# Editing an antibody Fv against the UPF0251 protein SANA_04950

The target is SANA_04950, a UPF0251 family protein from Bacillota, and the binder is an antibody Fv.

Target sequence: MPRPRKHRRIGQGPRFGAFGPDGHPDVENVILQLEEMESLRLMDLEHLDQQACAERMGISRTTFQRIYKIARQKVAESIIEGKRLLIEEACSCPQCQEKRNKSTRL

Starting heavy and light variable domains: VH: QVQLQESGPGLVKPSQTLSLTCTVSAYSNFDEYAWNWIRQHPGKGLEWIGYINSDGKARYNPSLKSRVTISRDTSKNQFSLKLSSVTAADTAVYYCARYDENYGLASWGQGTTLTVSS VL: DIQMTQSPSSLSASVGDRVTITCRASQNLYMELAWYQQKPGKVPKPLIYSVSRLESGVPSRFSGSGSGTDFTLTISSLQPEDVATYFCHQTVDKHFTFGAGTKLELK

Predicted complex (target, then binder):
């Protein structure tokens, strides 16, 4: 990988860690990464254009588009298929990113 | 503001079936929540027994699954615990509690003591 | 099932001390970690939800932190009314699990 990985910046963390029906704690989980949640906030709540969103997050516009697409797909999956949306708080420090890189051998 | 209250016999003989009922306050959206039983042995920590979900399907602590049944009566805003073949080891305070997706086990009953005495 | 390990199992501290209680899970809990306070002879009371969010009416000397599998409850300046057993609790898996508890006493 010759291109260096950009450090993502994320605004305020979520108020709640899970979204789903109160009566169904036993459904499958959909994991929403913090950067995926942030992409939704910047685009759909703050109504920034994609370039401004990418700049706020410290990433390329192309990377932002991929994150945002995945985020919308996860929200749709949780709503349509009745799954529980769990927010994963991603640490952005170098040690946390190195640990994530080791664990993502899929 | 939801209120929960446990009721039961207080004393049960070994080998019998323990039966407890939790009554939930009106206007609780009873059908929209998962309802839990938790117990606490004397001087010990909390043990999750199980819950019944809004479809009426129950999930149980694997260590108790063979002996436990949780059921509900939505017309009475009640849910119940049956624990079969009790021994002295089932002596505990039994709590009912409502699961809230955002806040966890946010509302608890006061607890009812059950003694298994031979 | 998700195993929950609390440490220490008991602890004594003086009024004004900073107290730290830890909870370690056998797998990622995301933000689905809560803390409960049980004073002697009383029912457990919700203290913290979503790792770090204080329940209504909980004093600001209480705080929660952590991520992944490692979580901490902190009391910045211990008060006499904080004598209790503290439990962590996870709701990630369909089989909920409590930690064994940490009993906090005054010196």
């Amino acid at each position: 990988m010759p291109r260096p990985r950009k450090h993502r910046r994320i605004g305020q963390g979520p108020r709640f860690g899970a979204f789903g029906p109160d009566g169904h704690p036993d459904v499958e989980n959909v994991i929403l990464q913090l950067e995926e949640m942030e992409s939704l906030r910047l685009m759909d709540l703050e109504h920034l254009d994609q370039q401004a969103c990418a700049e706020r997050m410290g990433i390329s516009r192309t990377t932002f588009q991929r994150i945002y697409k995945i985020a919308r797909q996860k929200v749709a999956e949780s709503i349509i298929e009745g799954k529980r949306l769990l927010i994963e708080e991603a640490c952005s420090c170098p040690q946390c990113q190195e640990k994530r890189n080791k664990s993502t051998r899929l | 503001q939801v209120q929960l209250q446990e009721s039961g016999p207080g004393l049960v003989k070994p080998s019998q079936t323990l039966s407890l009922t939790c009554t939930v306050s009106a206007y609780s959206n009873f059908d929209e929540y998962a309802w839990n039983w938790i117990r606490q042995h004397p001087g010990k920590g909390l043990e999750w027994i199980g819950y019944i979900n809004s479809d009426g399907k129950a999930r149980y602590n694997p260590s108790l699954k063979s002996r436990v049944t949780i059921s509900r009566d939505t017309s009475k805003n009640q849910f119940s615990l049956k624990l079969s073949s009790v021994t002295a080891a089932d002596t505990a305070v039994y709590y009912c509690a409502r699961y809230d997706e955002n806040y966890g086990l946010a509302s608890w009953g006061q607890g009812t003591t059950l003694t298994v005495s031979s | 099932d998700i195993q929950m390990t609390q440490s220490p199992s008991s602890l004594s501290a003086s009024v004004g001390d900073r107290v730290t209680i830890t909870c370690r899970a056998s797998q990622n809990l995301y933000m689905e970690l809560a803390w409960y306070q049980q004073k002697p002879g009383k029912v457990p009371k919700p203290l913290i939800y979503s790792v770090s969010r204080l329940e209504s009416g909980v004093p600001s000397r209480f705080s929660g932190s952590g991520s992944g599998t490692d979580f901490t409850l902190t009391i910045s300046s211990l008060q006499p009314e904080d004598v209790a057993t503290y439990f962590c609790h996870q709701t990630v898996d369909k089989h909920f699990t409590f930690g064994a508890g940490t009993k906090l006493e005054l010196k």

The site combines a long target loop, Pro14 to Asp26, with strand residues Asn29, Ile31, Arg84, Leu86, Ile87 and Glu88, and the adjoining Glu89. Numbering is sequential along each chain rather than by an antibody scheme, and binder residues are marked heavy or light. All structures and binding changes here are computed predictions, not measurements.

## Trial 1: heavy p.Tyr51Phe + light p.Tyr30Leu + light p.Phe96Trp

This variant ranks far worse than the starting design. Originally, heavy Tyr51 and light Phe96 both rest on target Pro25, while light Tyr30 covers target Ile31, Leu86 and Glu88. With three aromatics altered, the model finds no reliable pose, and no single edit can be blamed.

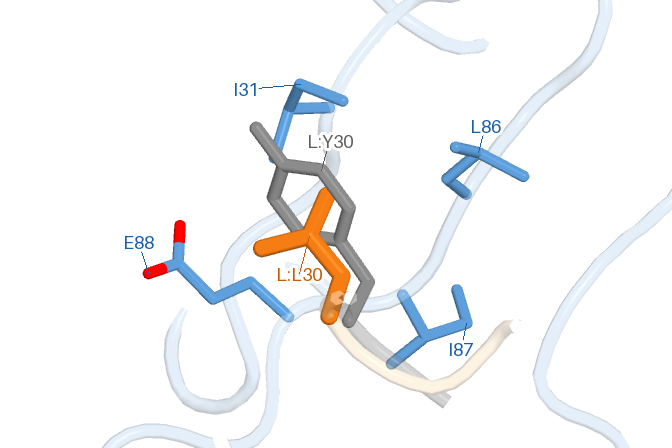
Light p.Tyr30Leu, overlaid on the earlier pose near target Ile31, Leu86, Ile87 and Glu88, with the old side chain gray, the new one orange and target residues blue. Here and below, any dashes link polar atoms that lie close in one sampled model; the text counts only contacts that most of the models share.

## Trial 2: heavy p.Tyr33Phe

Predicted affinity falls sharply. Heavy Tyr33 in CDR-H1 lies against target Asp22, and removing just its hydroxyl leaves the binder without a convincing placement. A polar group may help beside that carboxylate, though no hydrogen bond in the starting model accounts for the loss.

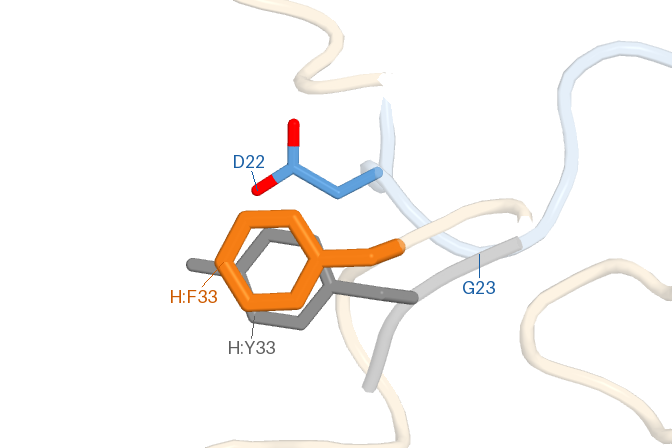
Heavy p.Tyr33Phe, overlaid on the earlier pose beside target Asp22 and Gly23.

## Trial 3: heavy p.Tyr99Ser + light p.Ser50Arg

The pair underperforms badly in silico. Heavy Tyr99 in CDR-H3 packs against target Pro25 and hydrogen-bonds to target Arg84, a span too long for serine. Light Ser50 only grazes target Phe16 and Gly17, where arginine adds bulk and charge. Either edit could explain why no dependable complex emerges.

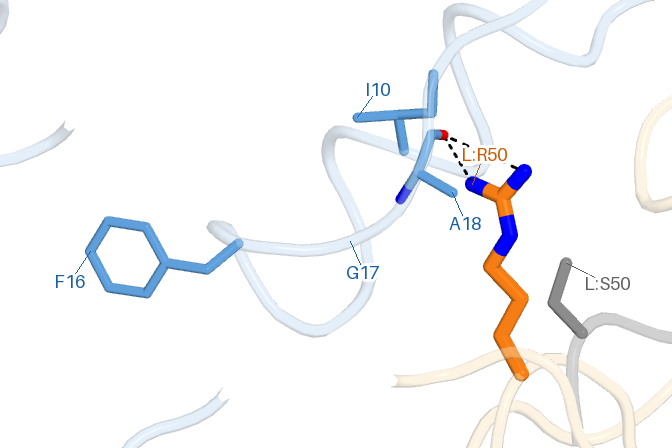
Light p.Ser50Arg with target Ile10, Phe16, Gly17 and Ala18.

## Trial 4: light p.Tyr30Asn + light p.Phe96Leu

These edits are expected to reduce affinity greatly. They remove the rings that meet target Ile31 and Leu86 (light Tyr30) and target Pro25 (light Phe96). The pose becomes uncertain, plausibly because the smaller side chains cover less of these nonpolar surfaces.

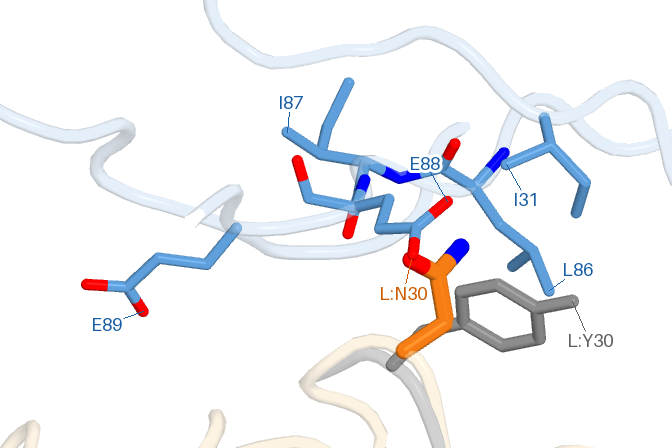
Light p.Tyr30Asn, overlaid on the earlier pose near target Ile31, Leu86, Glu88 and Glu89.

## Trial 5: heavy p.Tyr33Leu + heavy p.Tyr99Leu + light p.Phe96Leu

The three leucines rank far worse. One ring is lost beside target Asp22 and two beside target Pro25, and leucine cannot reproduce the hydrogen bond from heavy Tyr99 to target Arg84. The model cannot settle on an interface, so hydrophobicity alone seems a poor substitute for this set of rings.

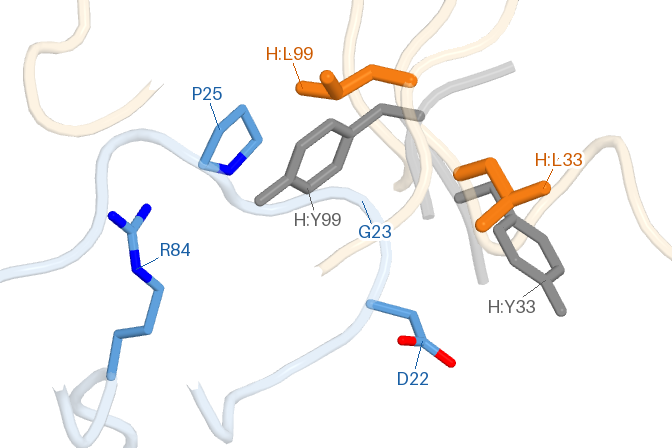
Heavy p.Tyr99Leu and heavy p.Tyr33Leu with target Asp22, Gly23, Pro25 and Arg84.

## Trial 6: heavy p.Asp55Tyr + heavy p.Arg59Lys

Predicted affinity drops steeply. In CDR-H2, heavy Asp55 touches target His24, and heavy Arg59 forms a salt bridge with target Asp26. Lysine keeps the charge but lacks arginine's flat, multi-donor tip, while tyrosine is much larger than aspartate. With no trustworthy pose, their effects cannot be separated.

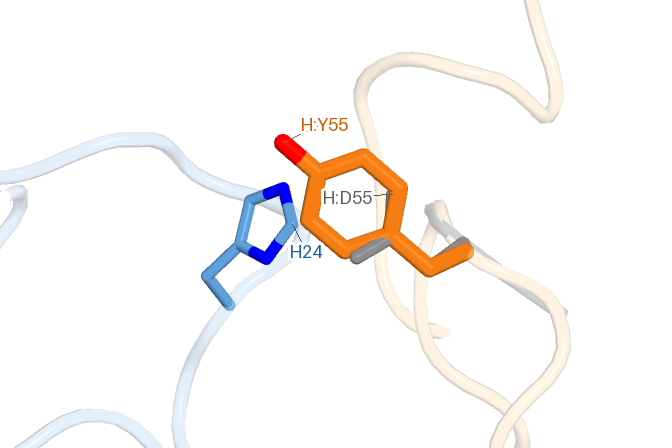
Heavy p.Asp55Tyr beside target His24.

## Trial 7: heavy p.Tyr33His + heavy p.Asp55Leu + light p.Glu32Leu

This combination outperforms the starting design in silico and becomes the best design so far. Light Leu32 in CDR-L1 still packs against target Ala18 and Leu86, but gives up glutamate's salt bridge to target Arg84 and hydrogen bond to the Ala18 backbone. Heavy Leu55 keeps the contact with target His24, while heavy His33 leaves target Asp22 and only brushes Gly23.

Nearby, heavy Asn102 gains hydrogen bonds to the backbone of target Gly17 and Ala18. Heavy Ala34 and Ser54 each lose a bond to the loop's backbone, but a close approach between like charges, heavy Asp100 and target Asp22, also disappears. Leucine may suit its nonpolar neighbours better than a carboxylate that is costly to strip of water, though the credit belongs to the three edits together.

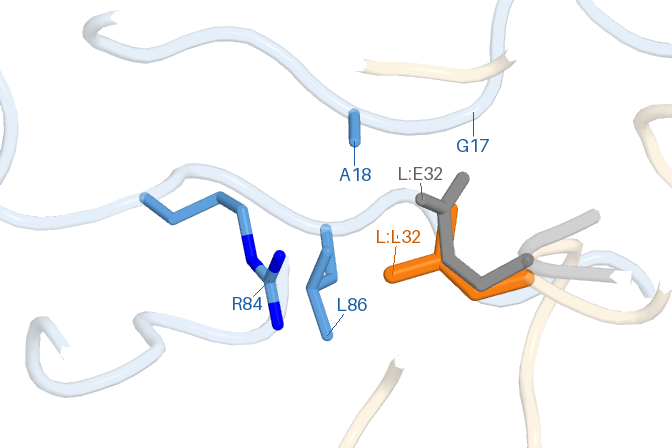
Light p.Glu32Leu with target Gly17, Ala18, Arg84 and Leu86.

## Trial 8: heavy p.Asn102Ser

Serine ranks worse than the best design so far. It still touches target Phe16, but loses asparagine's packing on target Ala18 and both bonds to the Gly17 and Ala18 backbone. Light Val92 also loses its bond to target Asn29. A few packing gains elsewhere do not compensate, suggesting that the amide's reach and bonding matter.

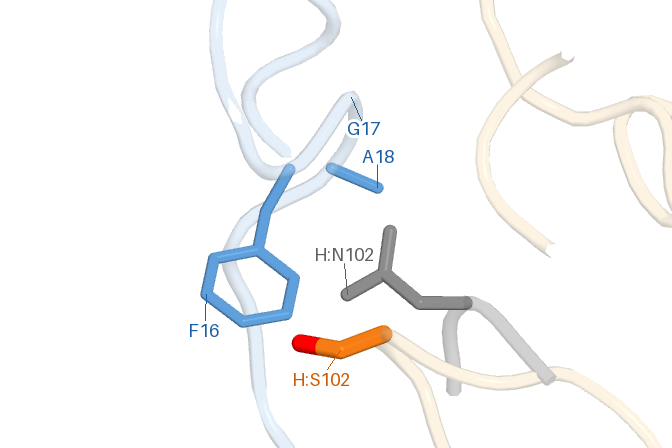
Heavy p.Asn102Ser with target Phe16, Gly17 and Ala18.

## Trial 9: heavy p.Tyr51Ser + heavy p.Ser54Pro + light p.Leu32Arg

A large fall in predicted affinity follows. Heavy Tyr51 had covered target Pro25 and Asp26, and heavy Ser54 had bonded to the target Gly23 backbone and to His24. Proline lacks a backbone NH and restricts the loop, while light Arg32 would bring positive charge near target Arg84. All are plausible liabilities, but the docking is too uncertain to choose among them.

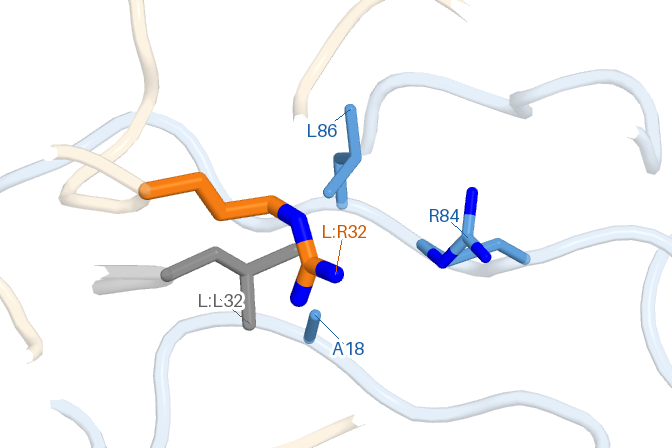
Light p.Leu32Arg with target Ala18, Arg84 and Leu86.

## Trial 10: light p.Asn28Asp + light p.Lys94Leu + light p.Phe96Tyr

The variant underperforms heavily in silico. Light Asn28 had hydrogen-bonded to target Glu88, which aspartate would tend to repel. Leucine removes the positive charge of light Lys94 beside target Asp26, and light Tyr96 adds a hydroxyl near target Pro25. No credible pose results, perhaps partly from a poorer charge match.

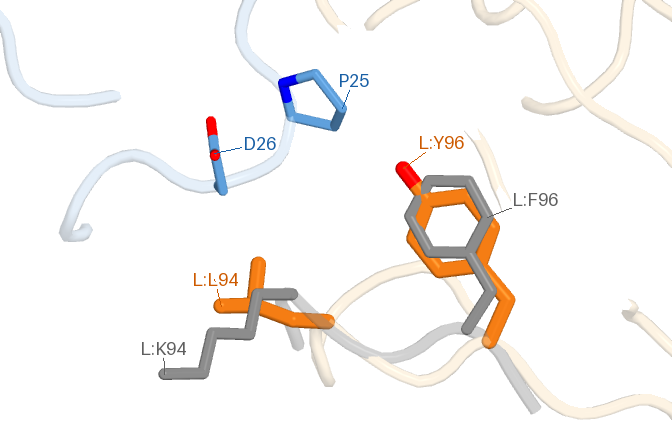
Light p.Lys94Leu and light p.Phe96Tyr with target Pro25 and Asp26.

## Trial 11: light p.Leu32Tyr + light p.Thr91Ile

Together these rank far worse. Light Leu32 had packed against target Ala18 and Leu86, and light Thr91 in CDR-L3 had made a backbone hydrogen bond to target Arg84. Isoleucine could in principle keep that bond, yet the binder is no longer placed with confidence. Two larger side chains may crowd this corner.

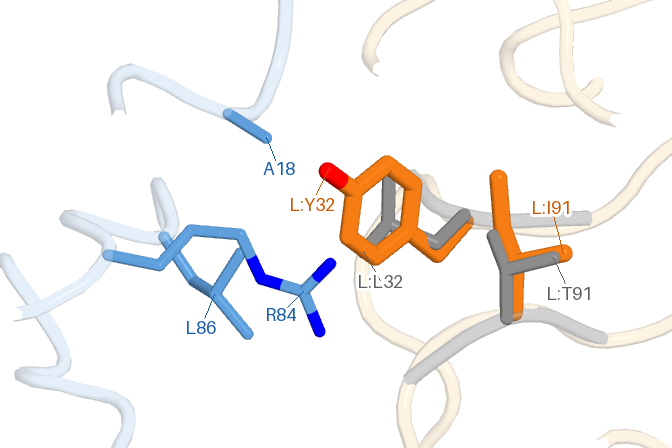
Light p.Leu32Tyr and light p.Thr91Ile, overlaid on the earlier pose near target Ala18, Arg84 and Leu86.

## Trial 12: heavy p.Asn102Phe + light p.Phe96Asp

The pair is expected to reduce affinity severely. Phenylalanine cannot make the side-chain bonds of heavy Asn102 to target Gly17 and Ala18. Aspartate replaces the light Phe96 ring on target Pro25 with a charge, close to the acidic target Asp26. Both look mismatched, and the model offers no firm pose.

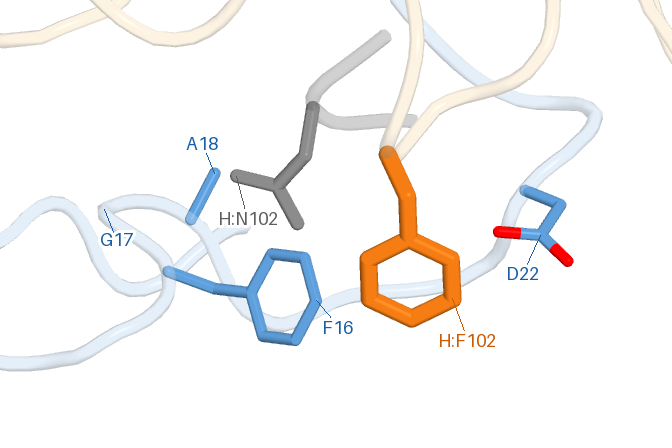
Heavy p.Asn102Phe, overlaid on the earlier pose near target Phe16, Gly17, Ala18 and Asp22.

## Trial 13: heavy p.Leu55Ser + light p.Leu32Tyr

Predicted affinity falls a long way. Heavy Ser55 trades packing on target His24 for a hydrogen bond, and light Tyr32 adds a bond to target Arg84 while still touching Ala18 and Leu86. However, heavy Glu32 loses its backbone bond to target Gly23, and heavy Glu101 and Asn102 slip off target Ala18 and Phe16, respectively. The new bonds may come at the expense of the loop's overall fit.

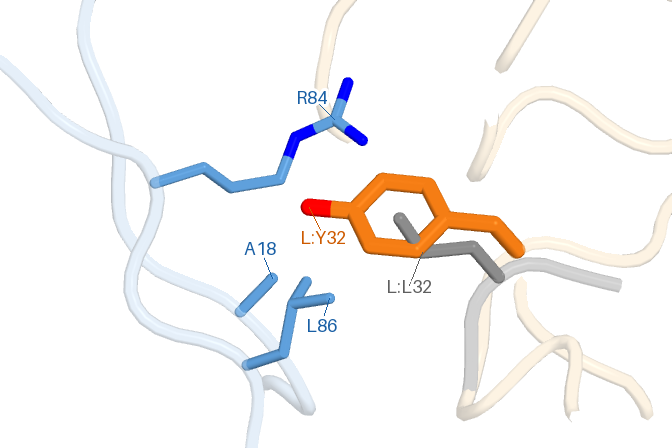
Light p.Leu32Tyr with target Ala18, Arg84 and Leu86.

## Trial 14: heavy p.Ala34Asn + heavy p.Leu55Tyr + heavy p.Tyr103Trp

This set ranks far worse. Each larger residue keeps its predecessor's target partners: Gly23 and Pro25 for heavy Asn34, His24 for heavy Tyr55, and Phe16 for heavy Trp103. But heavy Asn102 loses its bond to target Gly17 and its packing on Ala18, and heavy Asp100 again approaches target Asp22. The added bulk may shift the loop.

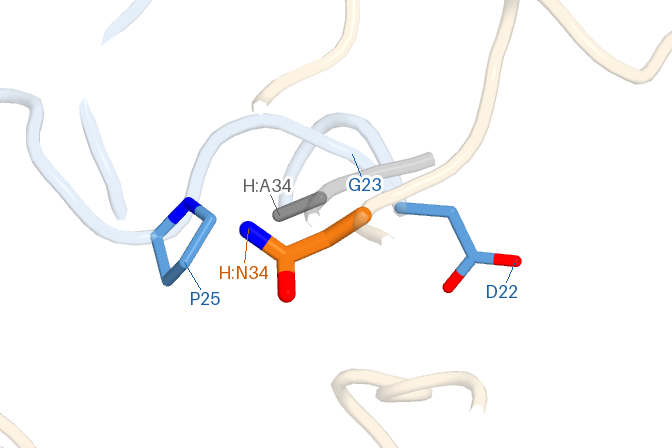
Heavy p.Ala34Asn with target Asp22, Gly23 and Pro25.

## Trial 15: heavy p.Glu101Ile

Predicted affinity rises, and this becomes the best design so far. Heavy Glu101 in CDR-H3 had touched target Ala18 and formed a salt bridge with Arg84. Isoleucine gives up the bridge but packs against target Ala18, Phe19, Gly20 and Arg84, and its backbone bonds to Asp22. Heavy His33 and Tyr99 also settle against target Asp22, although heavy Tyr103 and light Met31 leave target Phe16.

Because this edit stands alone, the gain is its own. Nonpolar packing seems to be worth more here than the ion pair, and removing a negative charge near target Asp22 may also help.

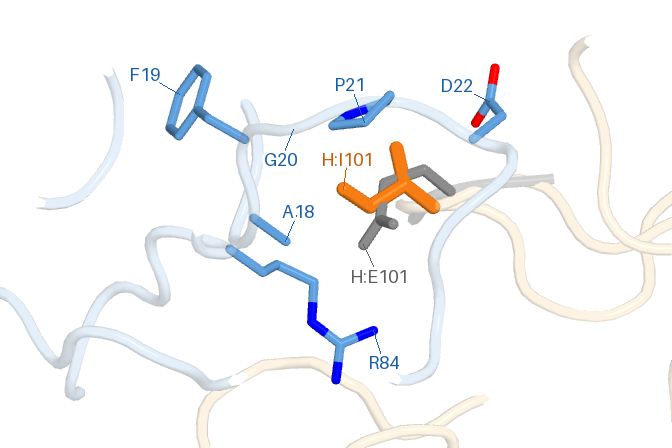
Heavy p.Glu101Ile with target Ala18, Phe19, Gly20, Pro21, Asp22 and Arg84.

## Trial 16: heavy p.Leu55Ile

Predicted affinity is essentially unchanged, and leucine stays. Isoleucine packs against target His24 as leucine does, while heavy Ser54 loses one bond to the target Gly23 backbone. The position appears to accept either branching pattern at this size.

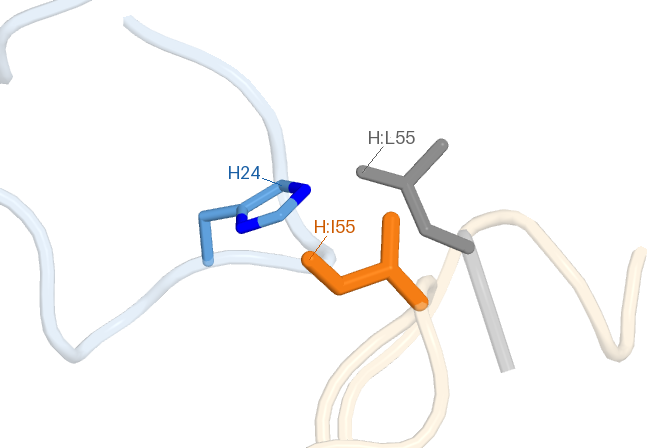
Heavy p.Leu55Ile beside target His24.

## Trial 17: heavy p.Ala34Phe

Phenylalanine underperforms by a wide margin in silico. It adds target His24 to alanine's contacts with Gly23 and Pro25, but its neighbours lose ground. Heavy Glu32 loses its backbone bond to target Gly23, heavy His33 leaves target Asp22, and heavy Tyr51 leaves target Asp26. The ring probably wedges the loop away from a spot with little spare room.

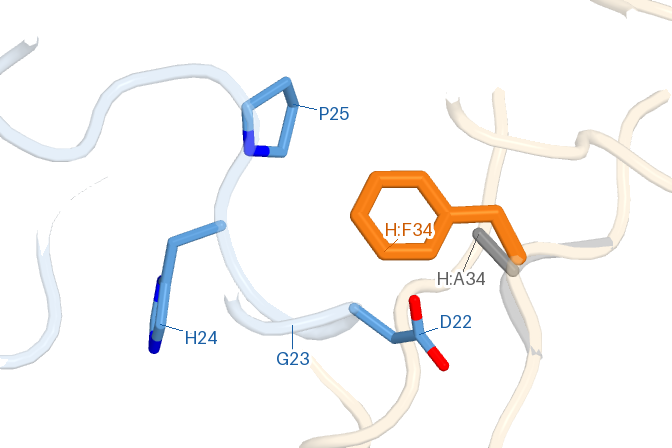
Heavy p.Ala34Phe with target Asp22, Gly23, His24 and Pro25, the earlier binder overlaid on the new pose.

## Trial 18: heavy p.Ser54Ala + light p.Tyr49Trp

These edits are expected to enhance affinity, and both are kept. Heavy Ala54 retains the backbone-to-backbone bond with target Gly23 and packs against Gly23 and His24, giving up serine's hydroxyl bonds. In the framework, light Tyr49 had no consistent target contact in the preceding design, whereas tryptophan reaches target Phe16. The larger ring plausibly helps, but neither edit is tested alone.

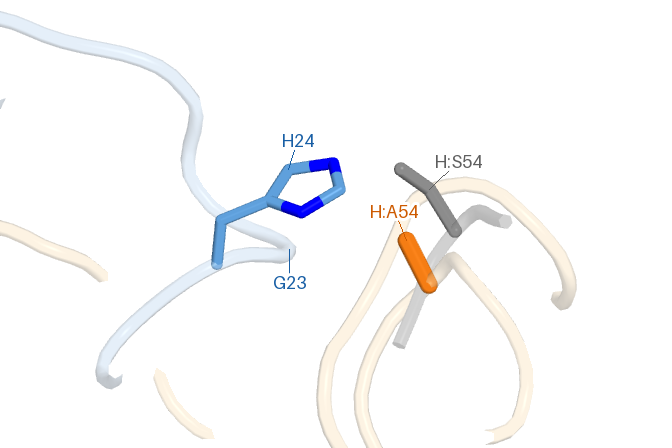
Heavy p.Ser54Ala with target Gly23 and His24.

## The resulting design

The best design overall carries heavy p.Tyr33His + heavy p.Ser54Ala + heavy p.Asp55Leu + heavy p.Glu101Ile + light p.Glu32Leu + light p.Tyr49Trp. It ranks far better than the start, and its interface is predicted with confidence.

Final sequences: VH: QVQLQESGPGLVKPSQTLSLTCTVSAYSNFDEHAWNWIRQHPGKGLEWIGYINALGKARYNPSLKSRVTISRDTSKNQFSLKLSSVTAADTAVYYCARYDINYGLASWGQGTTLTVSS VL: DIQMTQSPSSLSASVGDRVTITCRASQNLYMLLAWYQQKPGKVPKPLIWSVSRLESGVPSRFSGSGSGTDFTLTISSLQPEDVATYFCHQTVDKHFTFGAGTKLELK

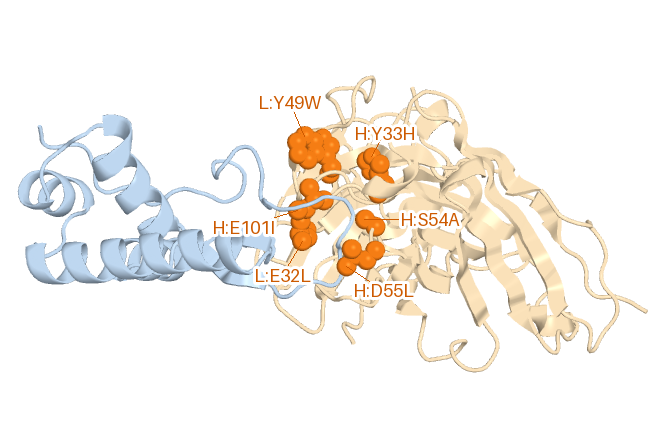
The whole final complex, with the target pale blue, the binder pale orange and side chains that differ from the start as orange spheres.

## What this target wants from a binder

The predictions favor a close fit along the target loop, held by backbone hydrogen bonds and nonpolar packing. They favor isoleucine at heavy 101 against target Ala18 to Gly20, asparagine at heavy 102 for the Gly17 and Ala18 backbone, and a small residue at heavy 34 against Gly23 and Pro25. With support only from combined edits, they also favor light Leu32 on target Leu86, light Trp49 on target Phe16, and heavy Ala54 and Leu55 by target His24. Isoleucine serves about equally at heavy 55.

The best models keep heavy Tyr51, heavy Tyr99 and light Phe96 around target Pro25, and light Tyr30 over target Ile31 and Leu86, though none of these is changed alone. Target Asp26 pairs with heavy Asn53 and Arg59. Target Arg84 is held by heavy Tyr99 and the backbone of light Thr91 and Val92, and appears not to need a salt bridge.

The predictions argue against bulk at heavy 34, phenylalanine at heavy 33, shortening heavy Asn102, and stripping the rings around target Pro25. They also warn against adding a hydrogen bond or a larger side chain when it costs neighbouring residues their hold on the loop.